Ranking nanobody variants against a bacterial 4'-phosphopantetheinyl transferase domain protein

The target was a bacterial 4'-phosphopantetheinyl transferase domain-containing protein: MDIWWDDLRSADVGRAAALPDAERARLEELDEPADRGRRLLGALLLQEALRTTRGLPPGATVELDRTCETCGGPHGRPRAADGMGPYLSVSHSGLLVAVAASYQAAVGVDVQRTAAAGKTWDWVVAEARFKAGLPEGAGVVLRLDPPLAGYTAALAVAADEAQVVQHRPWP

The starting nanobody, numbered sequentially along the chain, was: EVQLVESGGGLVQPGRSLTLSCAASGFTLSRFKSGWYRQAPGKQRELVAAILYSVTGYADSVKGRFTISRDNAKNSIYLQMNSLRPEDTALYYCAAYKSSESAVKYWGQGTQVTVSS

Folding the sequences together gives this model.
Amino acid sequence: MDIWWDDLRSADVGRAAALPDAERARLEELDEPADRGRRLLGALLLQEALRTTRGLPPGATVELDRTCETCGGPHGRPRAADGMGPYLSVSHSGLLVAVAASYQAAVGVDVQRTAAAGKTWDWVVAEARFKAGLPEGAGVVLRLDPPLAGYTAALAVAADEAQVVQHRPWP
Amino acid sequence: EVQLVESGGGLVQPGRSLTLSCAASGFTLSRFKSGWYRQAPGKQRELVAAILYSVTGYADSVKGRFTISRDNAKNSIYLQMNSLRPEDTALYYCAAYKSSESAVKYWGQGTQVTVSS
């Protein structure tokens, strides 16, 4: 299973042209430039993860389904609209964006800028499990090594074992 | 129908304490990420404290002073606020989330806390 990282300093509005139309339209819902940048990077990184895991050529796009499982609104976790996987999870904090992908199991990734102490680790783990749909204490949890100092990140996997390959598609 | 109802706000002097309560109906609160947000006049709404499973998290500005707790039997969360300061003055909201990707958020109407001499 794989993790992709990107950095908000690589956000450039011109890169939005590489997104599916629906994903590009979602950027306009946000007023703050930093929030738009994080959404742009998350969307770009999801497309890179999909191209890599599916073996698609450069520039190919995969439509995303963001339908909320609880209410039907457009704010749910991202899934490929064709239902062919992989499982996806996205997280952003501060300058960092992370995307996780796996065909084998549900995944959740959480990255946190700040903070103090082991209590932050416990929260990051809890968030990752929650995003993977896991009960408390369930699944496999891996500590990630974020590409910038001052961040803590965890990956939770609904499986008995997991191995991580990290990617940074941007310089 | 999903509802979150806050109570316990009021006017208090600096250095004193308050306990806020949030009762949930229409869903099992312990199956959600939940917490307290606040919004001071002219400022953005900010997270104060959150609870997920048995794990809690706090904003830096309230660490050591505020404590979040959950009572599953009463389907409620609480915010114990000690050593209150004028900058804690805000409208306090209870919130619950089914998913952490900005999925469904349930909000209460809010309860006012005013810390003033």
């Amino acid at each position: 299973m794989d993790i992709w990282w990107d950095d908000l300093r690589s956000a450039d509005v011109g890169r939005a042209a590489a997104l599916p139309d629906a994903e590009r339209a979602r950027l306009e819902e946000l007023d703050e430039p930093a929030d738009r940048g994080r959404r742009l990077l998350g969307a770009l990184l999801l497309q890179e993860a999909l191209r890599t895991t599916r073996g698609l050529p450069p520039g190919a796009t995969v439509e995303l389904d963001r339908t909320c499982e609880t209410c039907g609104g457009p704010h749910g976790r991202p899934r490929a609209a064709d239902g062919m996987g992989p499982y996806l999870s996205v997280s952003h904090s501060g300058l960092l964006v992370a995307v996780a992908a796996s065909y084998q199991a549900a995944v959740g990734v959480d990255v946190q800028r700040t903070a103090a102490a082991g209590k932050t680790w416990d929260w990051v783990v809890a968030e990752a499990r929650f995003k993977a749909g896991l009960p408390e204490g369930a699944g496999v949890v891996l500590r990630l090594d974020p590409p910038l100092a001052g961040y803590t990140a965890a990956l939770a996997v609904a499986a008995d074992e997991a191995q991580v390959v990290q990617h940074r598609p941007w310089p | 129908e999903v509802q979150l109802v806050e109570s316990g706000g009021g006017l208090v002097q600096p250095g004193r304490s308050l306990t806020l309560s949030c009762a949930a109906s229409g869903f099992t609160l312990s199956r959600f990420k939940s917490g307290w947000y606040r919004q001071a006049p002219g400022k953005q709404r900010e997270l104060v404290a959150a609870i997920l499973y048995s794990v809690t998290g706090y904003a830096d500005s309230v660490k050591g002073r505020f404590t979040i707790s959950r009572d599953n039997a009463k389907n409620s969360i609480y915010l114990q606020m000690n050593s209150l300061r004028p900058e804690d003055t805000a409208l306090y909201y209870c919130a619950a989330y089914k998913s952490s990707e900005s999925a469904v958020k349930y909000w209460g109407q809010g309860t006012q806390v005013t810390v003033s001499s």

All structures and binding outcomes here were estimated by computation, and none was measured.

L52I was predicted to leave the binder about as potent as its parent, the starting design. Leu52 in CDR2 lay against Trp123, Ala126 and Phe130 on a target helix. Isoleucine kept those contacts and also reached the target's Glu127. This largely hydrophobic patch seemed to accept either branching pattern in an aliphatic side chain of this size, and the parent stayed as it was.

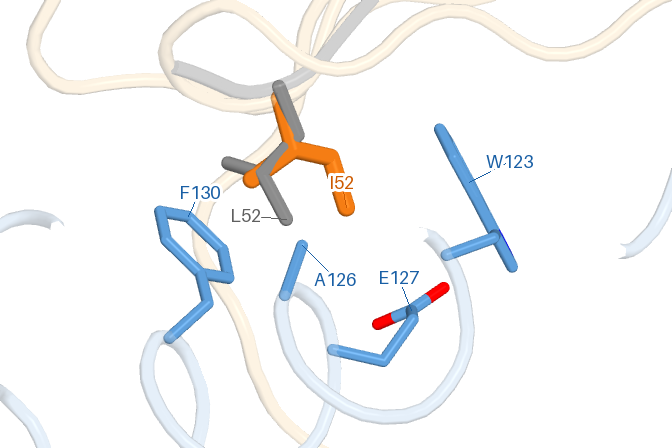
L52I beside target Trp123, Ala126, Glu127 and Phe130, with the old side chain gray, the new one orange and the target's residues blue. These views use one predicted model apiece and draw its polar contacts as dashes; the text goes by what most predictions agree on, which may be fewer bonds.

After E101W, computed binding was worse than the parent's. Glu101 in CDR3 only grazed the target's His75 and Arg77, whereas tryptophan rested against its Gly76, Arg77 and Lys131. Meanwhile, binder Tyr53 lost contact with target Pro135. Fitting the bulky indole may have disturbed CDR2 enough to outweigh the new contacts, and the edit was dropped.

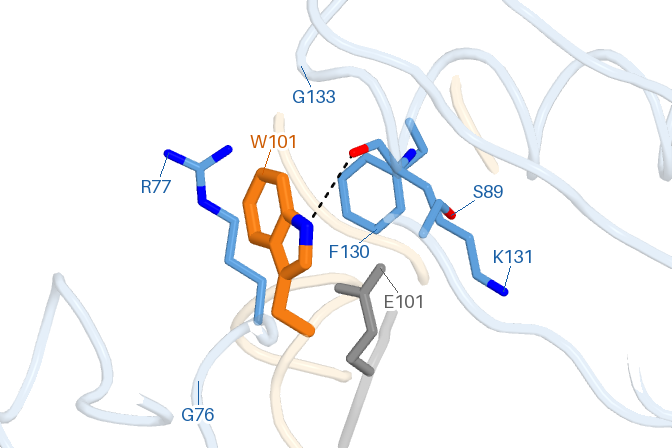
E101W with target Gly76, Arg77 and Lys131.

Next came Y53H, and predicted affinity fell sharply. Tyr53 in CDR2 nestled among the target's Ala126, Arg129, Phe130, Pro135 and Glu136, and hydrogen bonded to the backbone of Phe130 and Leu134. The histidine variant could not be placed reliably on the target, so it offered no contacts to compare. Plausibly its shorter, more polar side chain could neither fill the site nor reach those backbone groups. Tyrosine stayed.

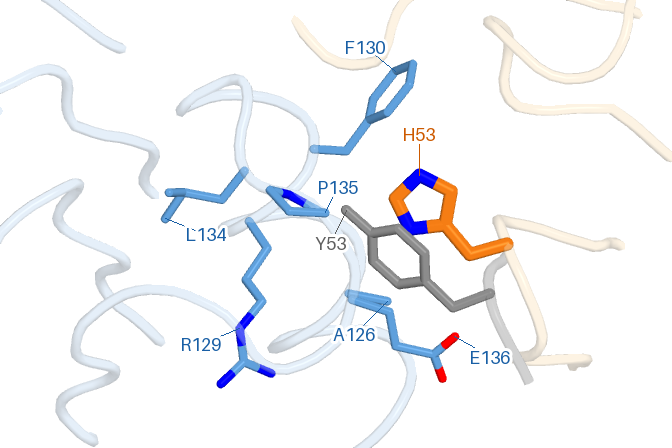
Y53H with target Ala126, Arg129, Phe130, Leu134, Pro135 and Glu136.

The modelled outcome for G57K+E101S was a gain over the parent. Gly57 in CDR2 had hardly touched target Trp123, but lysine lay against that ring and hydrogen bonded to target Gln112, a pairing suited to a long hydrocarbon stem with a polar tip. In CDR3, Ser101 merely brushed target Gly76, and binder Ser100 lost its contact with target Lys131. The lysine's contacts offered one explanation and removal of the glutamate another, but neither edit was tested alone. Both were carried into the new parent.

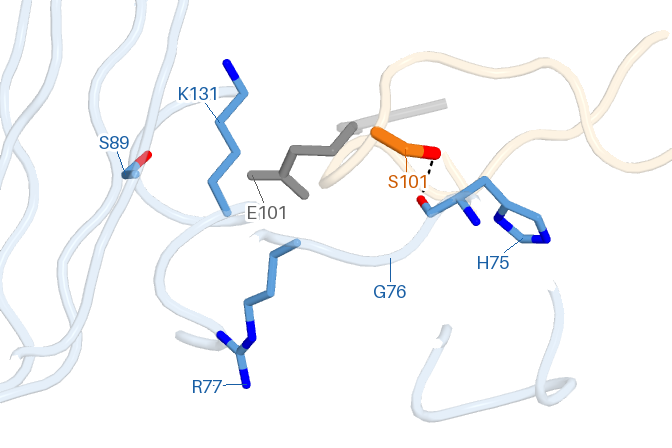
E101S, one edit of the pair, with target His75, Gly76, Arg77 and Lys131.

A103G was expected to make the binder neither more nor less potent than the parent. Ala103 in CDR3 had only glancing contact with target His75, while glycine used its backbone to hydrogen bond with that residue. The extra flexibility of glycine may have offset the benefit, or bonds so exposed to water may have been worth little. The edit was not kept.

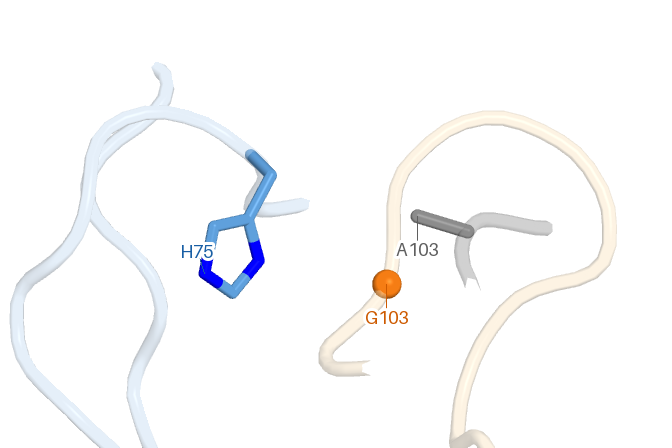
A103G near target His75, with the old binder laid onto the new pose.

With S101Y, predicted binding was better than the parent's. Where serine had just skimmed target Gly76, tyrosine spread across the target's Gly76, Arg77, Pro78, Ser89 and Lys131 and hydrogen bonded to Ser89. Binder Ser102 also came into contact with target His75. Since tryptophan had done poorly here in the starting design, bulk alone was an unlikely explanation. A narrower ring ending in a hydroxyl probably suited this partly polar surface better. This variant became the parent.

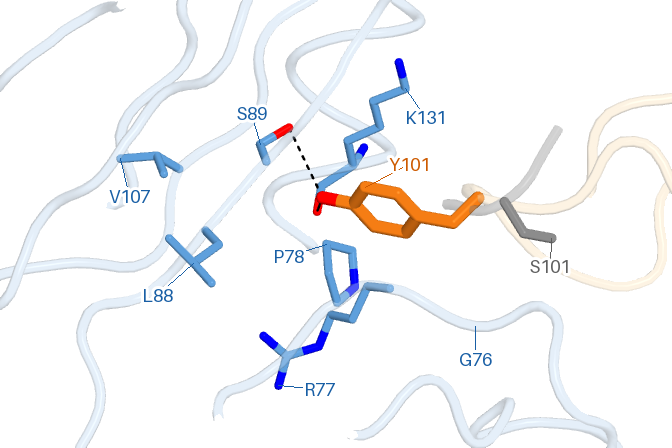
S101Y with target Gly76, Arg77, Pro78, Ser89 and Lys131.

The next edit was Y53L, and computed affinity worsened. Leucine still touched the target's Ala126 and Glu136, but gave up Arg129, Phe130 and Pro135, along with the hydrogen bonds to the target backbone. Binder Val104 also parted from target His75. Hydrophobicity alone apparently could not replace a flat ring with a hydrogen-bonding tip, so the parent kept Tyr53.

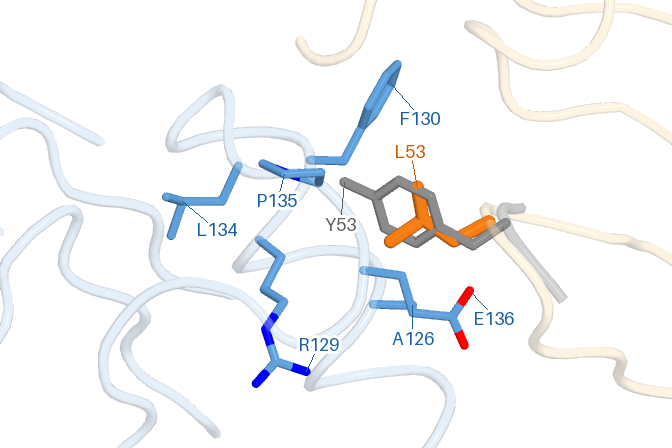
Y53L with target Ala126, Arg129, Phe130, Leu134, Pro135 and Glu136.

For K33I, the predicted result against the parent was a gain. Lys33 in CDR1 had touched the target's Trp123 and Glu127 and formed a salt bridge with the latter. Isoleucine lost the bridge, stayed in contact with both residues and added target Phe130. The pose also shifted. Binder Lys98 now met the target's Cys68 and Phe130 and hydrogen bonded to its Thr70, while binder Ser100 left target Phe130 and binder Tyr101 left target Arg77 and Pro78.

One reading was that a site flanked by aromatic rings favored a nonpolar side chain, since a salt bridge does not always repay the cost of stripping water from a charge. The rearranged contacts could have contributed too. The edit was carried forward, giving a parent with Ile33, Lys57 and Tyr101.

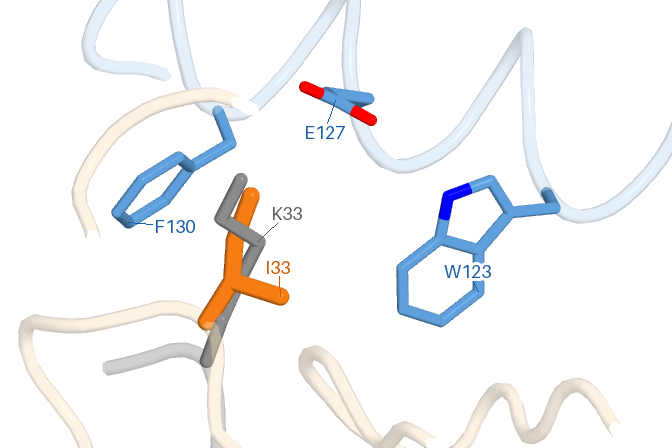
K33I with target Trp123, Glu127 and Phe130.

I33T was predicted to render the binder far less potent than the parent. Threonine held on to target Trp123 but no longer reached Glu127 or Phe130. Binder Ser100 also lost its hydrogen bonds to target Glu127, and binder Lys98 came away from target Cys68. Threonine branches like isoleucine but is smaller and carries a hydroxyl, which suggested that the site needed nonpolar volume as well as shape. Ile33 was retained.

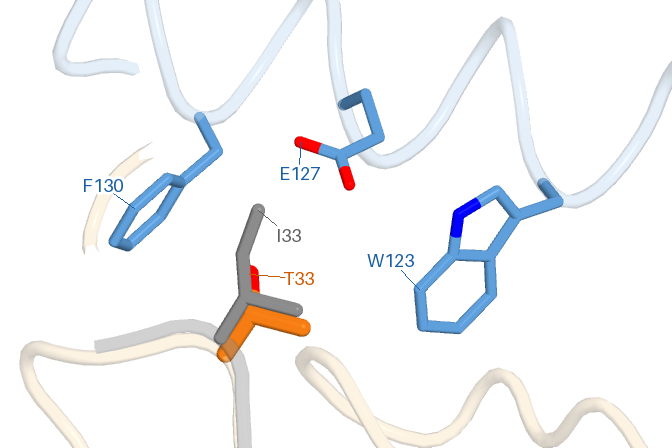
I33T with target Trp123, Glu127 and Phe130.

Modelled binding after S54N+Y101W was worse than the parent's. Ser54 in CDR2 had hydrogen bonded to target Glu136 through both backbone and side chain. Asparagine touched Glu136 and kept a side-chain bond, but the backbone bond was gone. In the parent's shifted pose, Tyr101 lay along the target's Val90, Ser91, His92 and Lys131 and bonded to the Val90 backbone, whereas tryptophan retained only the Ser91 and His92 contacts. Binder Tyr53 also slipped from target Arg129 and Pro135. The result echoed the earlier tryptophan at 101, but either edit could have been responsible, and neither was kept.

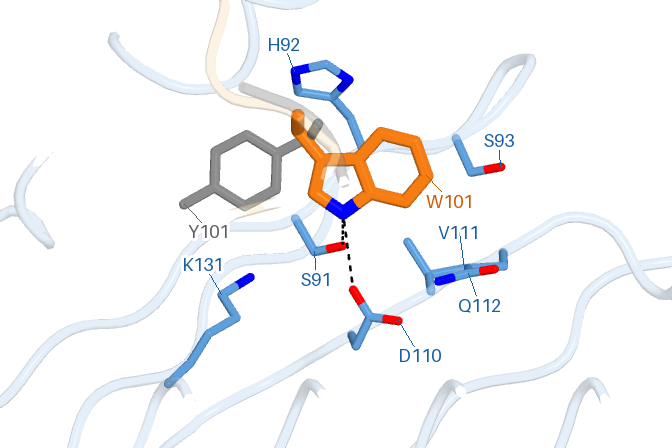
Y101W, one edit of the pair, with target Ser91, His92, Gln112 and Lys131.

F32L followed, and predicted affinity dropped steeply. Phe32 in CDR1 had leaned on Thr70 and Cys71 in a target loop. With leucine, no dependable binding arrangement emerged, so the cause could only be inferred. The broad ring may have been needed to cover that loop, or to hold CDR1 in shape next to Ile33. The parent was unchanged.

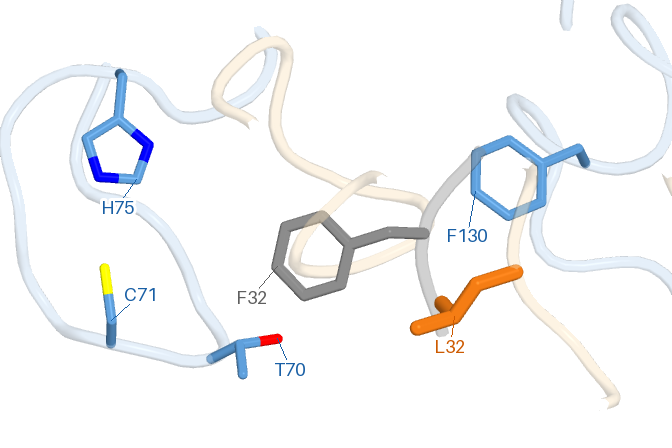
F32L with target Thr70, Cys71, His75 and Phe130.

Compared with the parent, T56I came out as a computed loss. Both threonine and isoleucine at this CDR2 position made only marginal contact with target Trp123, although binder Tyr53 lost touch with target Arg129 in the variant. The contacts at position 56 did not explain the result, and an indirect effect on the loop was only a possibility. Thr56 stayed.

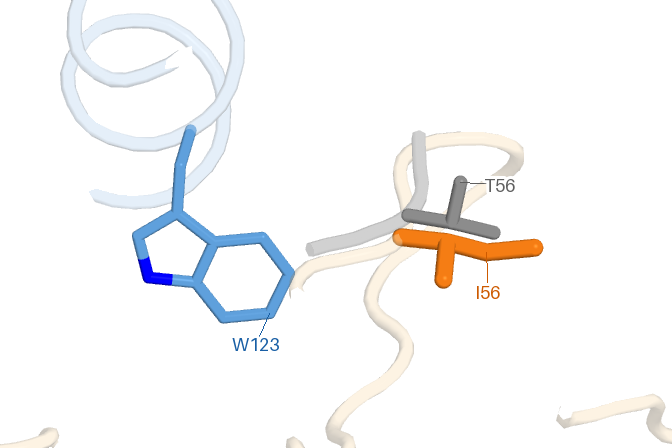
T56I near target Trp123.

A50M was expected to leave the binder less potent than the parent. Ala50 in CDR2 already touched target Trp123, and the longer methionine found no additional partner. Binder Tyr101 regained target Arg77 and Pro78, but binder Lys98 lost target Phe130 and binder Ser100 lost its hydrogen bonds to target Glu127. The added bulk may have nudged the binder out of its close fit against the helix. The edit was dropped.

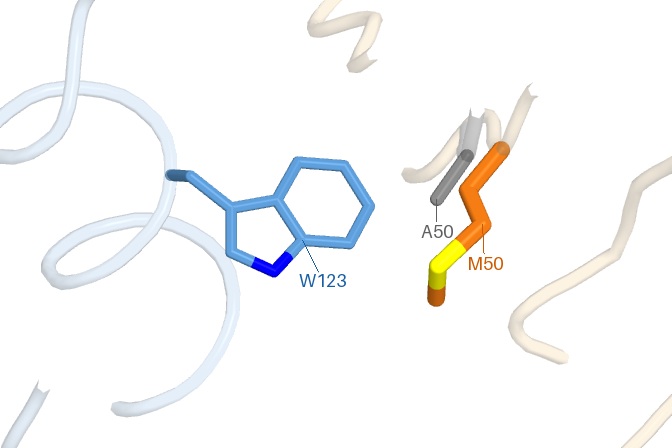
A50M near target Trp123.

After R31Q, predicted binding was on par with the parent's. Arg31 in CDR1 rested against target Thr70, and glutamine did the same. The positive charge therefore seemed dispensable, with a neutral polar side chain able to supply the contact. The parent kept its arginine.

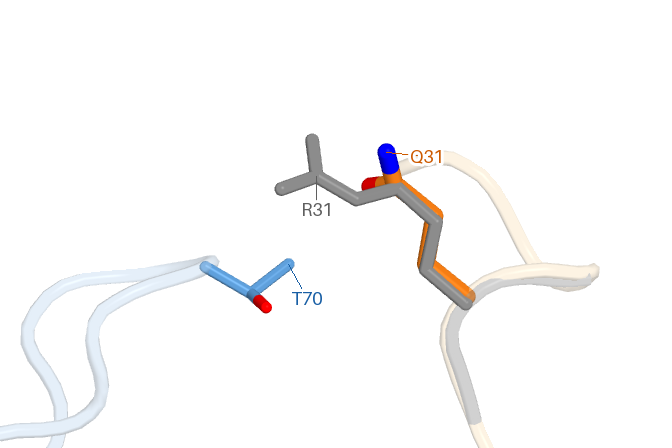
R31Q near target Thr70.

Then came I33H, with a large fall in modelled affinity. Histidine hydrogen bonded to target Glu127 and still touched Phe130, but lost the contact isoleucine had made with Trp123. Elsewhere, binder Phe32 left target Thr70, binder Lys98 left target Phe130, and binder Ser100 lost its backbone bond to target Glu127. As with lysine, a polar interaction with the glutamate appeared to be worth less than a nonpolar fit against both aromatic rings. Isoleucine remained.

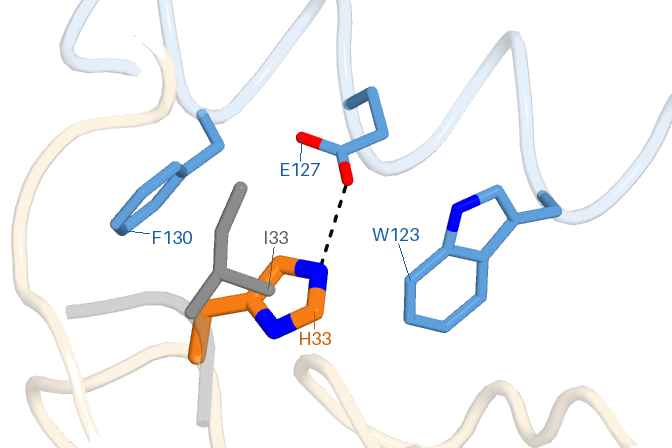
I33H with target Trp123, Glu127 and Phe130.

The computed outcome for V104H, set against the parent, was a wash. Valine and histidine at this CDR3 position both sat against target His75. Binder Tyr106 traded target His75 for Thr70, while binder Lys98 lost its contact with target Cys68 and its hydrogen bond to Thr70. This part of the interface seemed able to rearrange at little cost, and the edit was not carried forward.

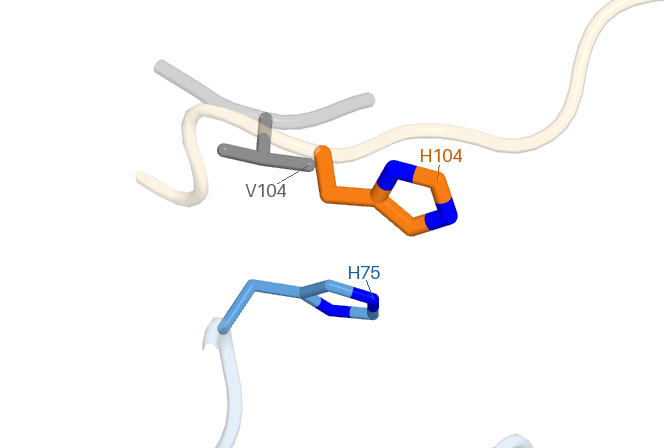
V104H near target His75.

Y53I was predicted to make the binder much less potent than the parent. The variant had no trustworthy placement on the target, so its contacts could not be read. Isoleucine lacks both the ring that had fitted between the target's helix and its Pro135 loop and the hydroxyl needed to bond to the backbone there. The result agreed with the histidine and leucine variants in pointing to a specific preference for tyrosine, which was kept.

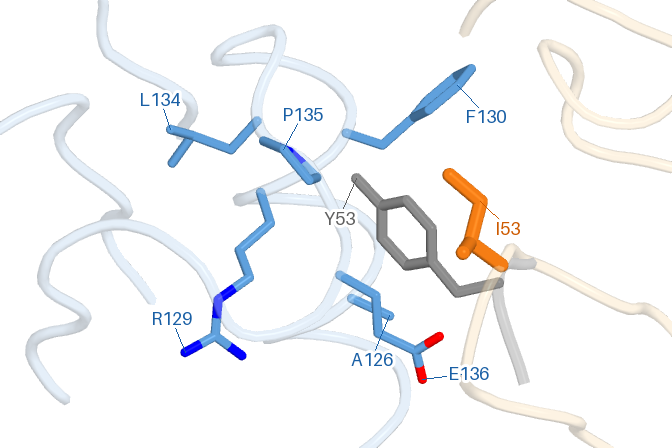
Y53I laid onto the parent's pose, with target Ala126, Arg129, Phe130, Leu134, Pro135 and Glu136.

Computed binding after I51F was far worse than the parent's. Ile51 in CDR2 scarcely reached target Trp123, yet the phenylalanine variant gave no credible complex. So slight a contact could not explain the loss. This position usually faces into the nanobody fold, so a larger ring may have distorted the support for binder Leu52 and Tyr53. The edit was discarded.

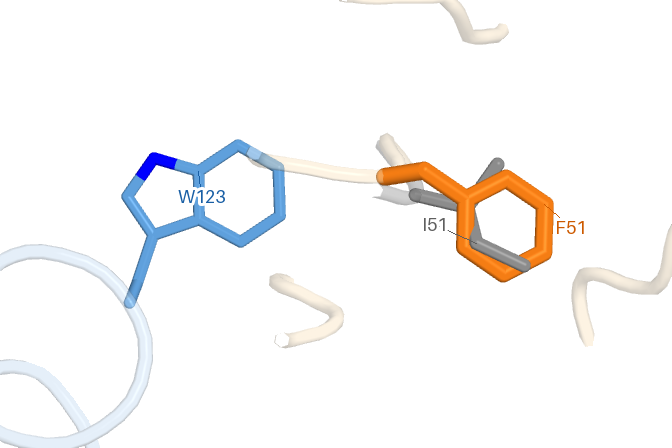
I51F laid onto the parent's pose, near target Trp123.

The best design overall was K33I+G57K+E101Y relative to the start, with position 101 having passed through serine. Its predicted binding was far better than the starting design's, although the modelled interface was only moderately confident.

Its sequence was: EVQLVESGGGLVQPGRSLTLSCAASGFTLSRFISGWYRQAPGKQRELVAAILYSVTKYADSVKGRFTISRDNAKNSIYLQMNSLRPEDTALYYCAAYKSSYSAVKYWGQGTQVTVSS

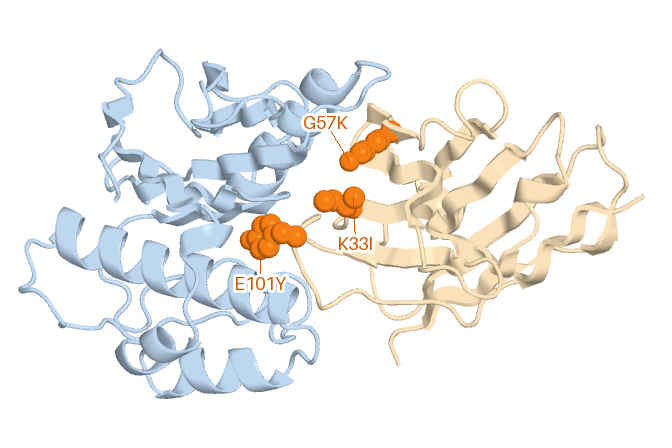
The whole final complex, with the target pale blue, the binder pale orange and the side chains that differ from the start as orange spheres.

Taken together, the predictions favored a binder that covered the target's helical face at Trp123, Ala126 and Phe130 with well-fitted nonpolar side chains. On the binder, that meant isoleucine at 33, a small alanine at 50 and leucine or isoleucine at 52, alongside Val55, which was never varied. Binder Tyr53 outperformed every replacement tried, probably because it combined ring contacts with hydrogen bonds to the target backbone, and its neighbor Ser54 held target Glu136.

Around that center, the predictions favored binder Phe32 against target Thr70 and Cys71, and a tyrosine at binder position 101 reaching the target strand at Val90 to His92. Binder Lys57 linked target Trp123 and Gln112, though its benefit was seen only as part of a pair. Binder positions 31, 103 and 104 tolerated the edits tried without gaining from them.

The predictions argued against polar or charged residues at binder position 33, leucine at 32, any of the tested replacements for Tyr53, added bulk at 50 or 51, isoleucine at 56 and tryptophan at 101. An extra contact or hydrogen bond was no guarantee of better predicted binding, especially when it came with a looser fit on the target's helix or the loop beside it.